How does a small antibody domain grip a surface where oily side chains sit among positive charges and exposed backbone? That is the problem posed by this site on a type II toxin-antitoxin system PemK/MazF family toxin from Fructobacillus.

The target's sequence: MYRPRQGDIIWLDFDPALGIEIKKRRPALVVSSNKFHVITKMVLVVPITSQLRKWKSRFLLNGYQVKGQVNTNQLYSFDLSQRRPIFIQKFKKQDFYQVMDLIHGNFDDSSIHKKKPLGLFLFHLNTLPNKSGTRIIRVI

The starting binder, a nanobody (VHH): QVQLVESGGGLVQVGGSLRLSCVVSGSTYSLLLMGWYRQAPGKRREMVADIVISGNTRYAGSVKGRFTISRDNAKKTSYLQMNNVKPEDTGVYYCRLQDYGDYWGQGTQVTVSS

Folding the sequences together gives this model.
Amino acid sequence: MYRPRQGDIIWLDFDPALGIEIKKRRPALVVSSNKFHVITKMVLVVPITSQLRKWKSRFLLNGYQVKGQVNTNQLYSFDLSQRRPIFIQKFKKQDFYQVMDLIHGNFDDSSIHKKKPLGLFLFHLNTLPNKSGTRIIRVI
Amino acid sequence: QVQLVESGGGLVQVGGSLRLSCVVSGSTYSLLLMGWYRQAPGKRREMVADIVISGNTRYAGSVKGRFTISRDNAKKTSYLQMNNVKPEDTGVYYCRLQDYGDYWGQGTQVTVSS
Repeated sequence: MYRPRQGDIIWLDFDPALGIEIKKRRPALVVSSNKFHVITKMVLVVPITSQLRKWKSRFLLNGYQVKGQVNTNQLYSFDLSQRRPIFIQKFKKQDFYQVMDLIHGNFDDSSIHKKKPLGLFLFHLNTLPNKSGTRIIRVI
Repeated sequence: QVQLVESGGGLVQVGGSLRLSCVVSGSTYSLLLMGWYRQAPGKRREMVADIVISGNTRYAGSVKGRFTISRDNAKKTSYLQMNNVKPEDTGVYYCRLQDYGDYWGQGTQVTVSS
């Protein structure tokens, strides 16, 4: 029997759902630690959606076979025993840290100062490769 | 708009082999999970096999070691290779695509003759 682990992209039932909650089967990212799963028998997930938005809380999947955005606004706690989880693929470690930063930002009103790891952010934005300003824009 | 078309069904002798194909047409976002289900007369539809886009497979216990599911993502096609067929494999075989939507084919009859 498959037991979800941190960093797994899984396919699972979100039903039953009420109101504006995510419904039906959807892909999702497992964000909780494996120790959390053992102790609580619960799994924390954030859904992946095909409905793309230009919100800062959205993480676009690049370099994955699964397509869509991770929606960090919707953190779910599930007992997966009744939600039929299926493993799809592993999330990339660097991407996982970025998603966790977005999730943490939802809990901190001062998170603007910590949107991304400072070193990683400075390395990508303030390094020499921005010399042309003509780097490819991504059309989504 | 999304359509699934099965082919390859028919009559096969006990111990024989048959290959089913399912072609997905229309606009899909991803081909996350492709699967095969079957329904024998008087029974509920049951999962036979499925395969995720990453290539991992699952099988019902009754077909494990005899059936093989595969997919060709470029052709949007899944295949079910049925080997060493038994009379209990008789039924209507349906392909299924689970993506952000959930889609079924019309079914193809497989009949195992003794």

Residues are numbered sequentially along each chain, not by an antibody scheme. Every structure and every shift in binding here is computed rather than measured. Each candidate changes the running best, which at first is the starting nanobody.

Problem: What is the expected effect of Y29S with I53L on binding?

Solution: They are expected to diminish it. In CDR1, binder Y29 rests against target S50, K67 and G68, while I53 in CDR2 lies against target Q65 and hydrogen-bonds to it through the backbone. The candidate cannot be placed reliably, so its contacts are unknown. Losing the ring or reshaping the branched side chain could be responsible.

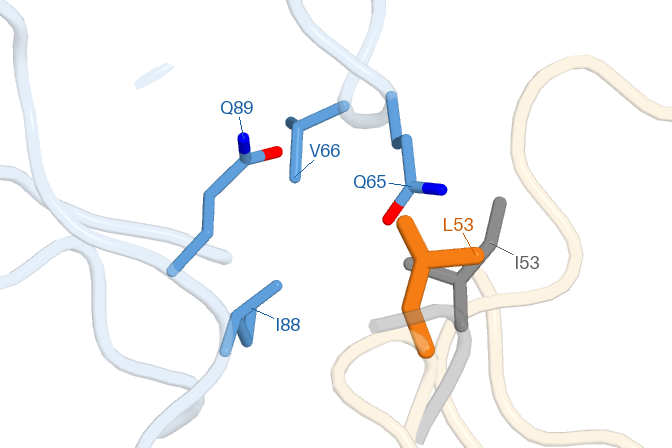
I53L near target Q65 and I88, with the old side chain gray, the new one orange and target residues blue. The close-ups each come from a single predicted structure, whose polar contacts are dashed; the text counts only contacts that most of the models share.

Problem: What do I53D and D99Q do to predicted affinity?

Solution: They reduce it sharply, leaving no dependable binding arrangement. Aspartate puts a charge where binder I53 offers hydrocarbon to target Q65, which may be costly. Binder D99, in CDR3, only grazes target W11 and R25, but its share cannot be separated.

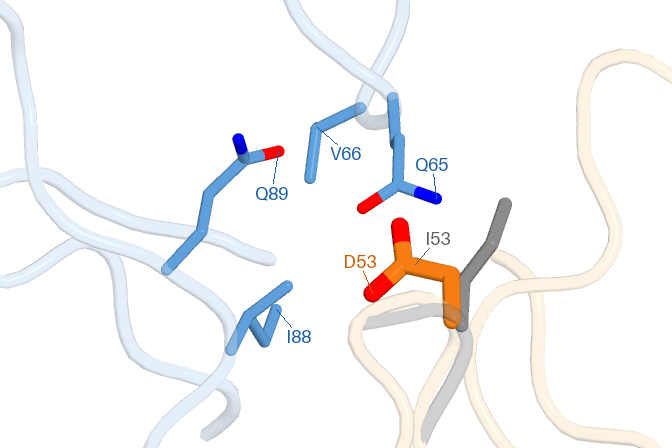
I53D overlaid on the earlier pose, near target Q65 and I88.

Problem: In what direction, if any, would V52Y with S54Y move modelled binding?

Solution: Steeply downward. In CDR2, binder V52 brushes target I86, F87 and I88, and S54 hydrogen-bonds to the backbone of I88. The candidate's position is uncertain, but two large rings may crowd this target strand.

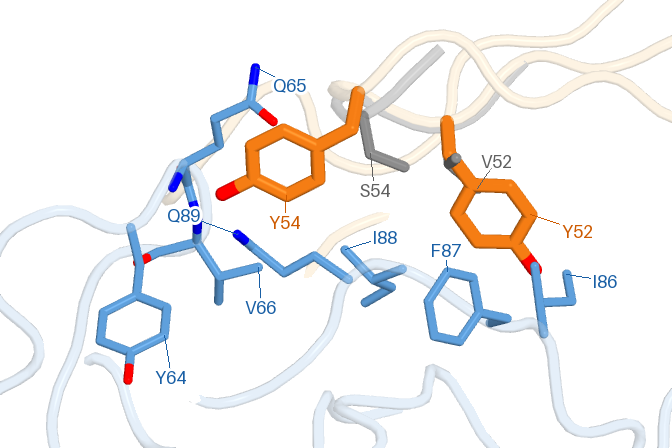
S54Y and V52Y overlaid on the earlier pose, near target I86, F87 and I88.

Problem: Relative to the running best, would L32R with D50F be expected to raise or lower binding?

Solution: Lower it greatly, most likely. Binder L32, in CDR1, nestles against target W11, P27 and V66, a nonpolar patch that probably suits arginine poorly. Binder D50, in CDR2, has no lasting contact to lose, though a ring there could also disrupt the fit. No trustworthy complex emerges to settle this.

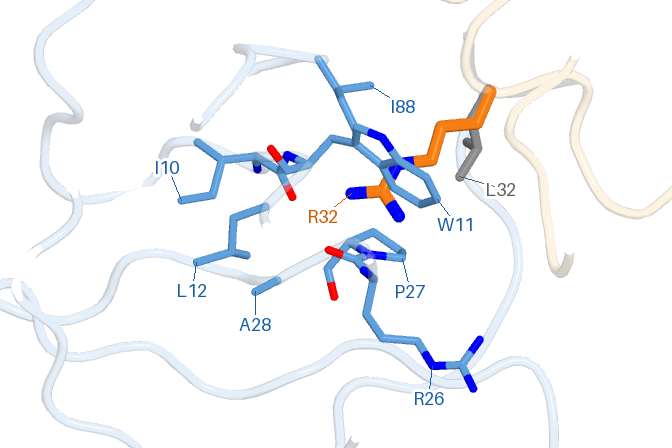
L32R overlaid on the earlier pose, near target W11 and P27.

Problem: Does Y100R represent an improvement in predicted binding?

Solution: No, a large regression. Binder Y100, in CDR3, lies against target R26, P27, T49 and S50, and hydrogen-bonds to the backbone of K67 and, through its own backbone, to R26. Arginine leaves the placement unresolved, plausibly because it trades a flat ring for a positive charge between two positive residues.

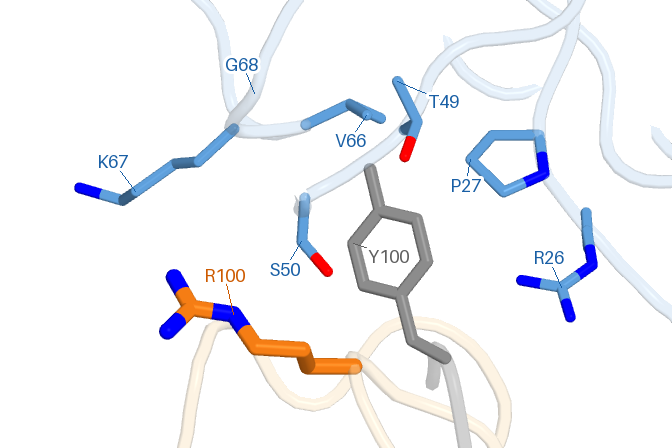
Y100R among target R26, P27, T49, S50 and K67.

Problem: What effect on binding is expected from Y29G with R58W?

Solution: They are expected to weaken it greatly. Glycine strips away the binder ring that covers target S50, K67 and G68. Tryptophan adds bulk in CDR2, where binder R58 leans on target I86. With no credible model of the complex, either could be at fault.

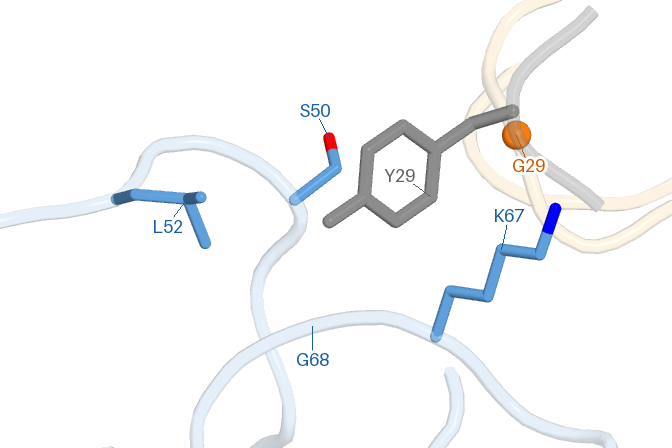
Y29G beside target S50, K67 and G68.

Problem: What do D99N and Y100K do to computed affinity?

Solution: They cut it heavily, and the docking is unreliable. Like arginine, lysine replaces the binder's ring with a positive chain near target R26 and K67. Removing the neighbouring acid may add to the harm.

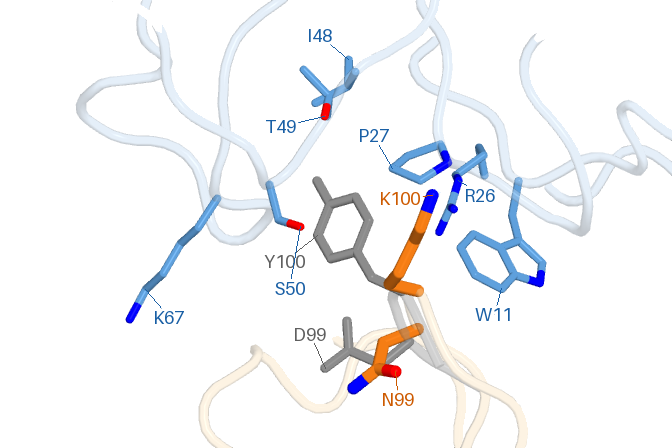
Y100K and D99N overlaid on the earlier pose, near target W11, R26 and K67.

Problem: Which way, if at all, would Q98I move predicted binding?

Solution: Far downward. Binder Q98, in CDR3, sits against target W11. Isoleucine might seem a natural partner for that ring, yet it yields no convincing complex. Perhaps the position needs glutamine's reach or its polar tip.

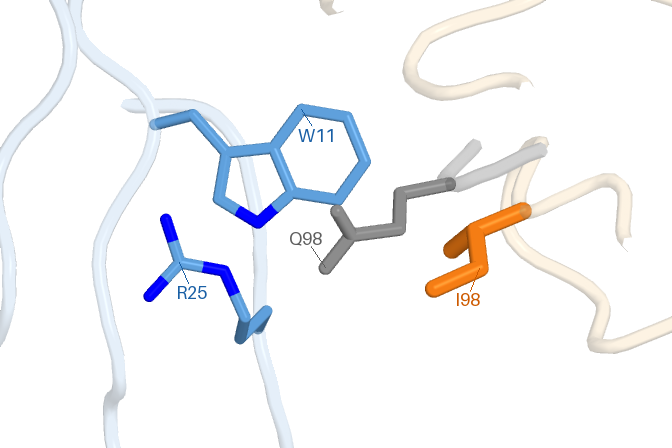
Q98I beside target W11 and R25.

Problem: Would S30F with Y100S be expected to raise or lower binding?

Solution: Lower it a great deal, most likely. Binder S30, in CDR1, hydrogen-bonds to the backbone of target K67, which phenylalanine's side chain cannot do. Serine is probably too short to fill the space Y100 occupies. Where the candidate would sit is unclear.

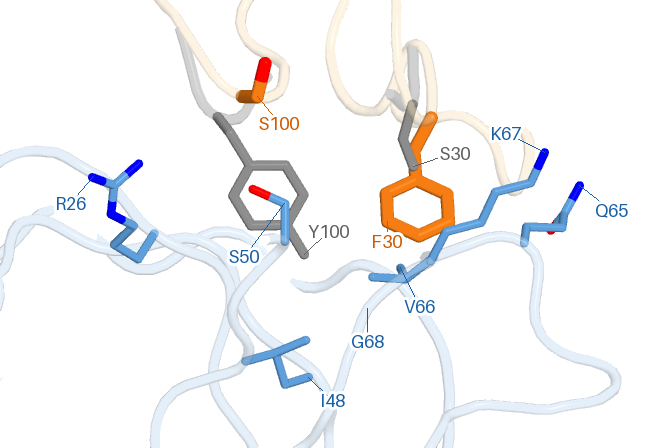
Y100S and S30F overlaid on the earlier pose, near target R26, S50 and K67.

Problem: Is D99S an improvement in modelled binding?

Solution: No, a regression, without a settled placement. The binder's aspartate only skims target W11 and R25, so its contacts do not explain the loss. It may shape CDR3 or complement the site's positive charge.

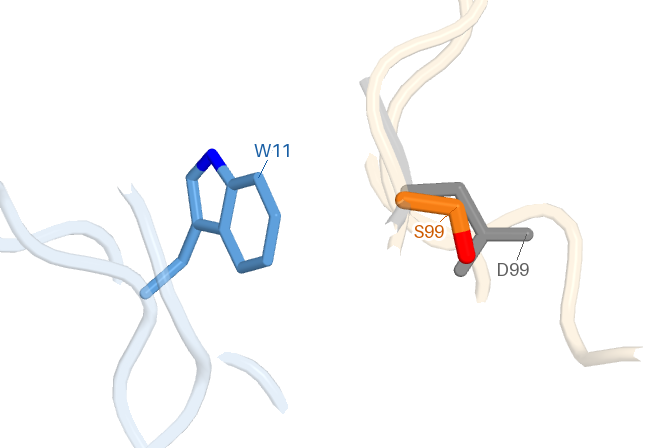
D99S near target W11.

Problem: How are S30E and L33G expected to affect binding?

Solution: They are expected to diminish it. Glutamate is unlikely to reproduce the binder serine's bond to the target K67 backbone. Glycine removes L33's light contact with target W11 and I86 and may loosen CDR1. The model is too uncertain to divide the blame.

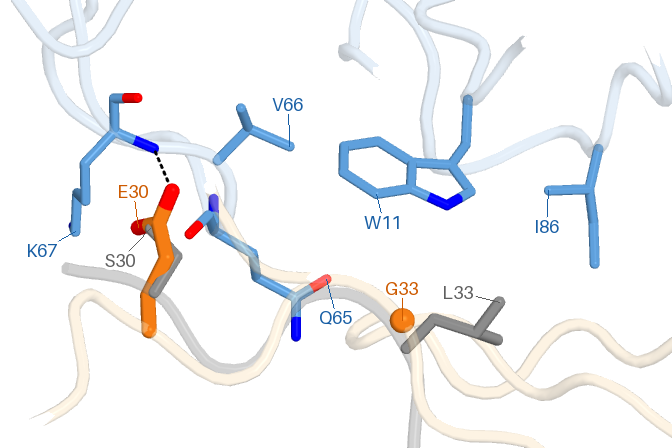
S30E and L33G near target W11, K67 and I86.

Problem: What do Y29G and Y100H do to predicted affinity?

Solution: They reduce it severely, and no clear complex forms in the model. Both binder tyrosines that meet target S50 and K67 are gone. Histidine keeps a smaller ring, but cannot be judged apart from the glycine.

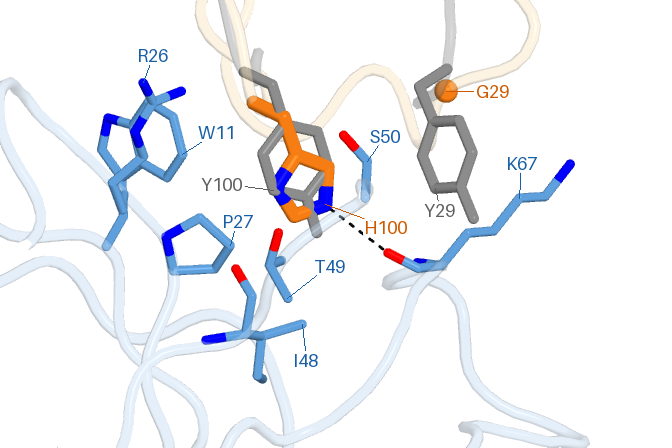
Y100H and Y29G near target R26, P27, S50 and K67.

Problem: In what direction would I53S move computed binding?

Solution: Sharply downward, with the binder's position left in doubt. Serine could still make the backbone hydrogen bond to target Q65, so this lone change suggests that isoleucine's bulk and shape matter.

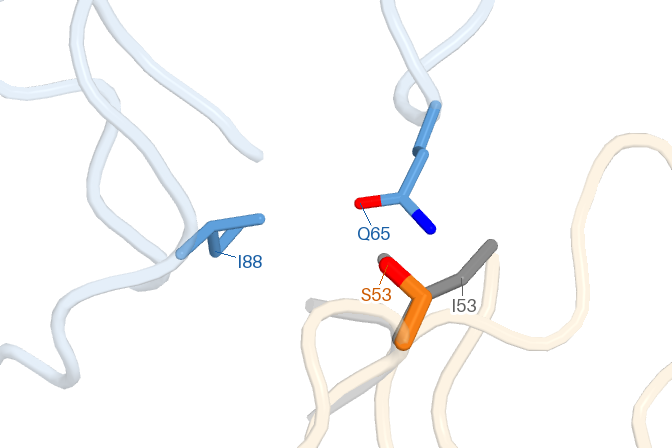
I53S overlaid on the earlier pose, near target Q65 and I88.

Problem: Relative to the running best, would Y29F with D50L be expected to raise or lower binding?

Solution: Raise it, most likely, and this candidate becomes the running best. Binder F29 keeps the contacts with target S50, K67 and G68, so the hydroxyl appears dispensable. L50 just reaches target I86, where aspartate had no regular partner.

Binder L33, V52 and S54 now press on target W11, I86 and I88, respectively, while the hydrogen bonds from binder S30 to K67 and from Y100 to R26 disappear. Closer nonpolar packing may outweigh those losses, but neither change can be credited alone.

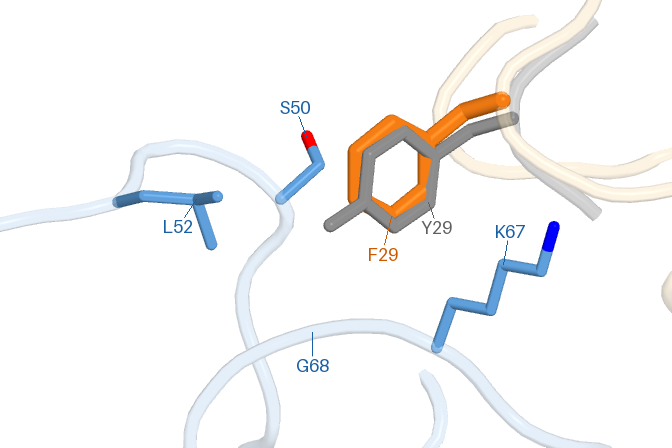
Y29F against target S50, K67 and G68.

Problem: Does L50E with D99G improve predicted binding?

Solution: No, it is a large regression, with no reliable placement. Binder L50 touches target I86 only lightly, as D99 does W11, so lost contacts explain little. Since replacing D99 alone is unfavorable, glycine there is a reasonable suspect, though unproven.

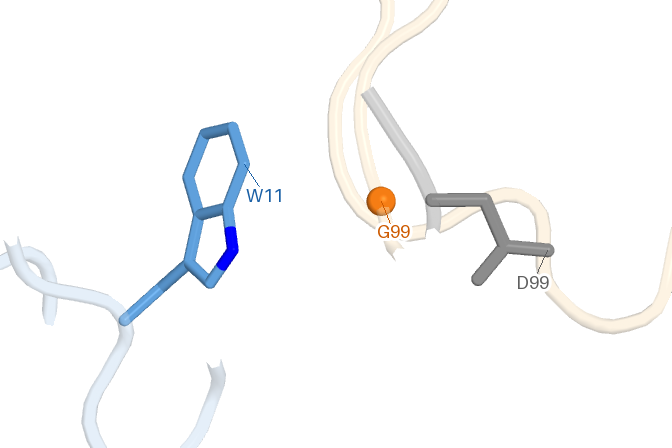
D99G near target W11.

Problem: What is the expected effect of F29W with L33N?

Solution: They are expected to weaken binding greatly. Tryptophan may be too large for binder F29's place against target S50, K67 and G68, and asparagine puts a polar group where L33 meets target W11. The modelled complex is too doubtful to say which matters.

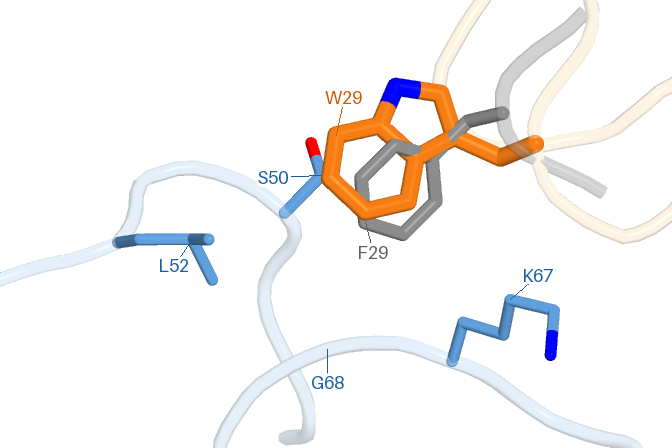
F29W beside target S50, K67 and G68.

Problem: What does R96L do to predicted affinity?

Solution: It raises it, and is carried forward. Binder R96, in CDR3, holds a positive charge close to target R25. Leucine makes no persistent target contact, but binder D102 now forms a salt bridge with R25. The gain probably comes from relieving repulsion and letting an acid pair with that arginine.

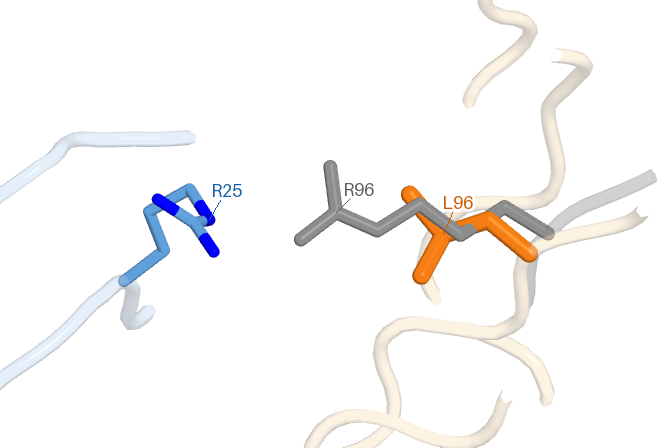
R96L near target R25.

Problem: Which way would L33M with L50E move modelled binding?

Solution: Upward, and both changes are kept. Binder M33 rests on target W11 as leucine did, and V52 now joins it. Position 50, by now lying against target I86, trades that contact for a salt bridge from E50 to target R25, replacing the one from binder D102. Binder R58 loses a hydrogen bond to the target R84 backbone and sits close to R25's like charge.

L50E fared badly earlier, alongside D99G and with R96 still present, so its value may depend on those residues. The separate contribution of L33M is unknown.

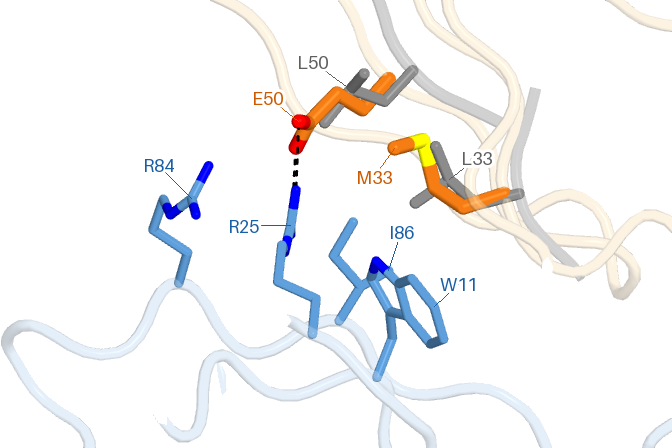
L33M and L50E near target W11, R25 and I86.

The best design overall carries Y29F, L33M, D50E and R96L. It is predicted to bind far better than the start, with a confidently modelled interface.

Its sequence: QVQLVESGGGLVQVGGSLRLSCVVSGSTFSLLMMGWYRQAPGKRREMVAEIVISGNTRYAGSVKGRFTISRDNAKKTSYLQMNNVKPEDTGVYYCLLQDYGDYWGQGTQVTVSS

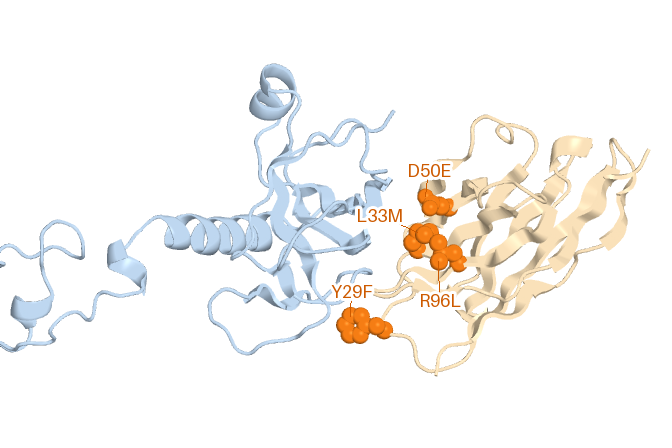
The whole final complex, target pale blue and binder pale orange, with side chains that differ from the start as orange spheres.

What, then, does this target want? The predictions favor a nonpolar center, with binder L32, M33 and V52 gathered on target W11 and extending to P27, V66, I86 and I88. They favor two rings near target S50 and K67: phenylalanine or tyrosine at binder position 29, and tyrosine at 100, which also bonds to the K67 backbone.

In CDR2, they favor isoleucine at 53 against target Q65, and small polar S54 and N56 bonding to the backbone of target I88 and F87. Target R25 appears best served by an acid such as binder E50, a neutral residue at 96, and Q98, which hydrogen-bonds to both R25 and W11 in the final model.

The predictions disfavor positive charge at binder positions 96 and 100, and the loss of I53, Q98 or even the lightly engaged D99. Less certainly, because the evidence comes from paired changes, they advise against shrinking 29, placing charged or polar groups at 32 and 33, and adding bulky rings at 52 and 54.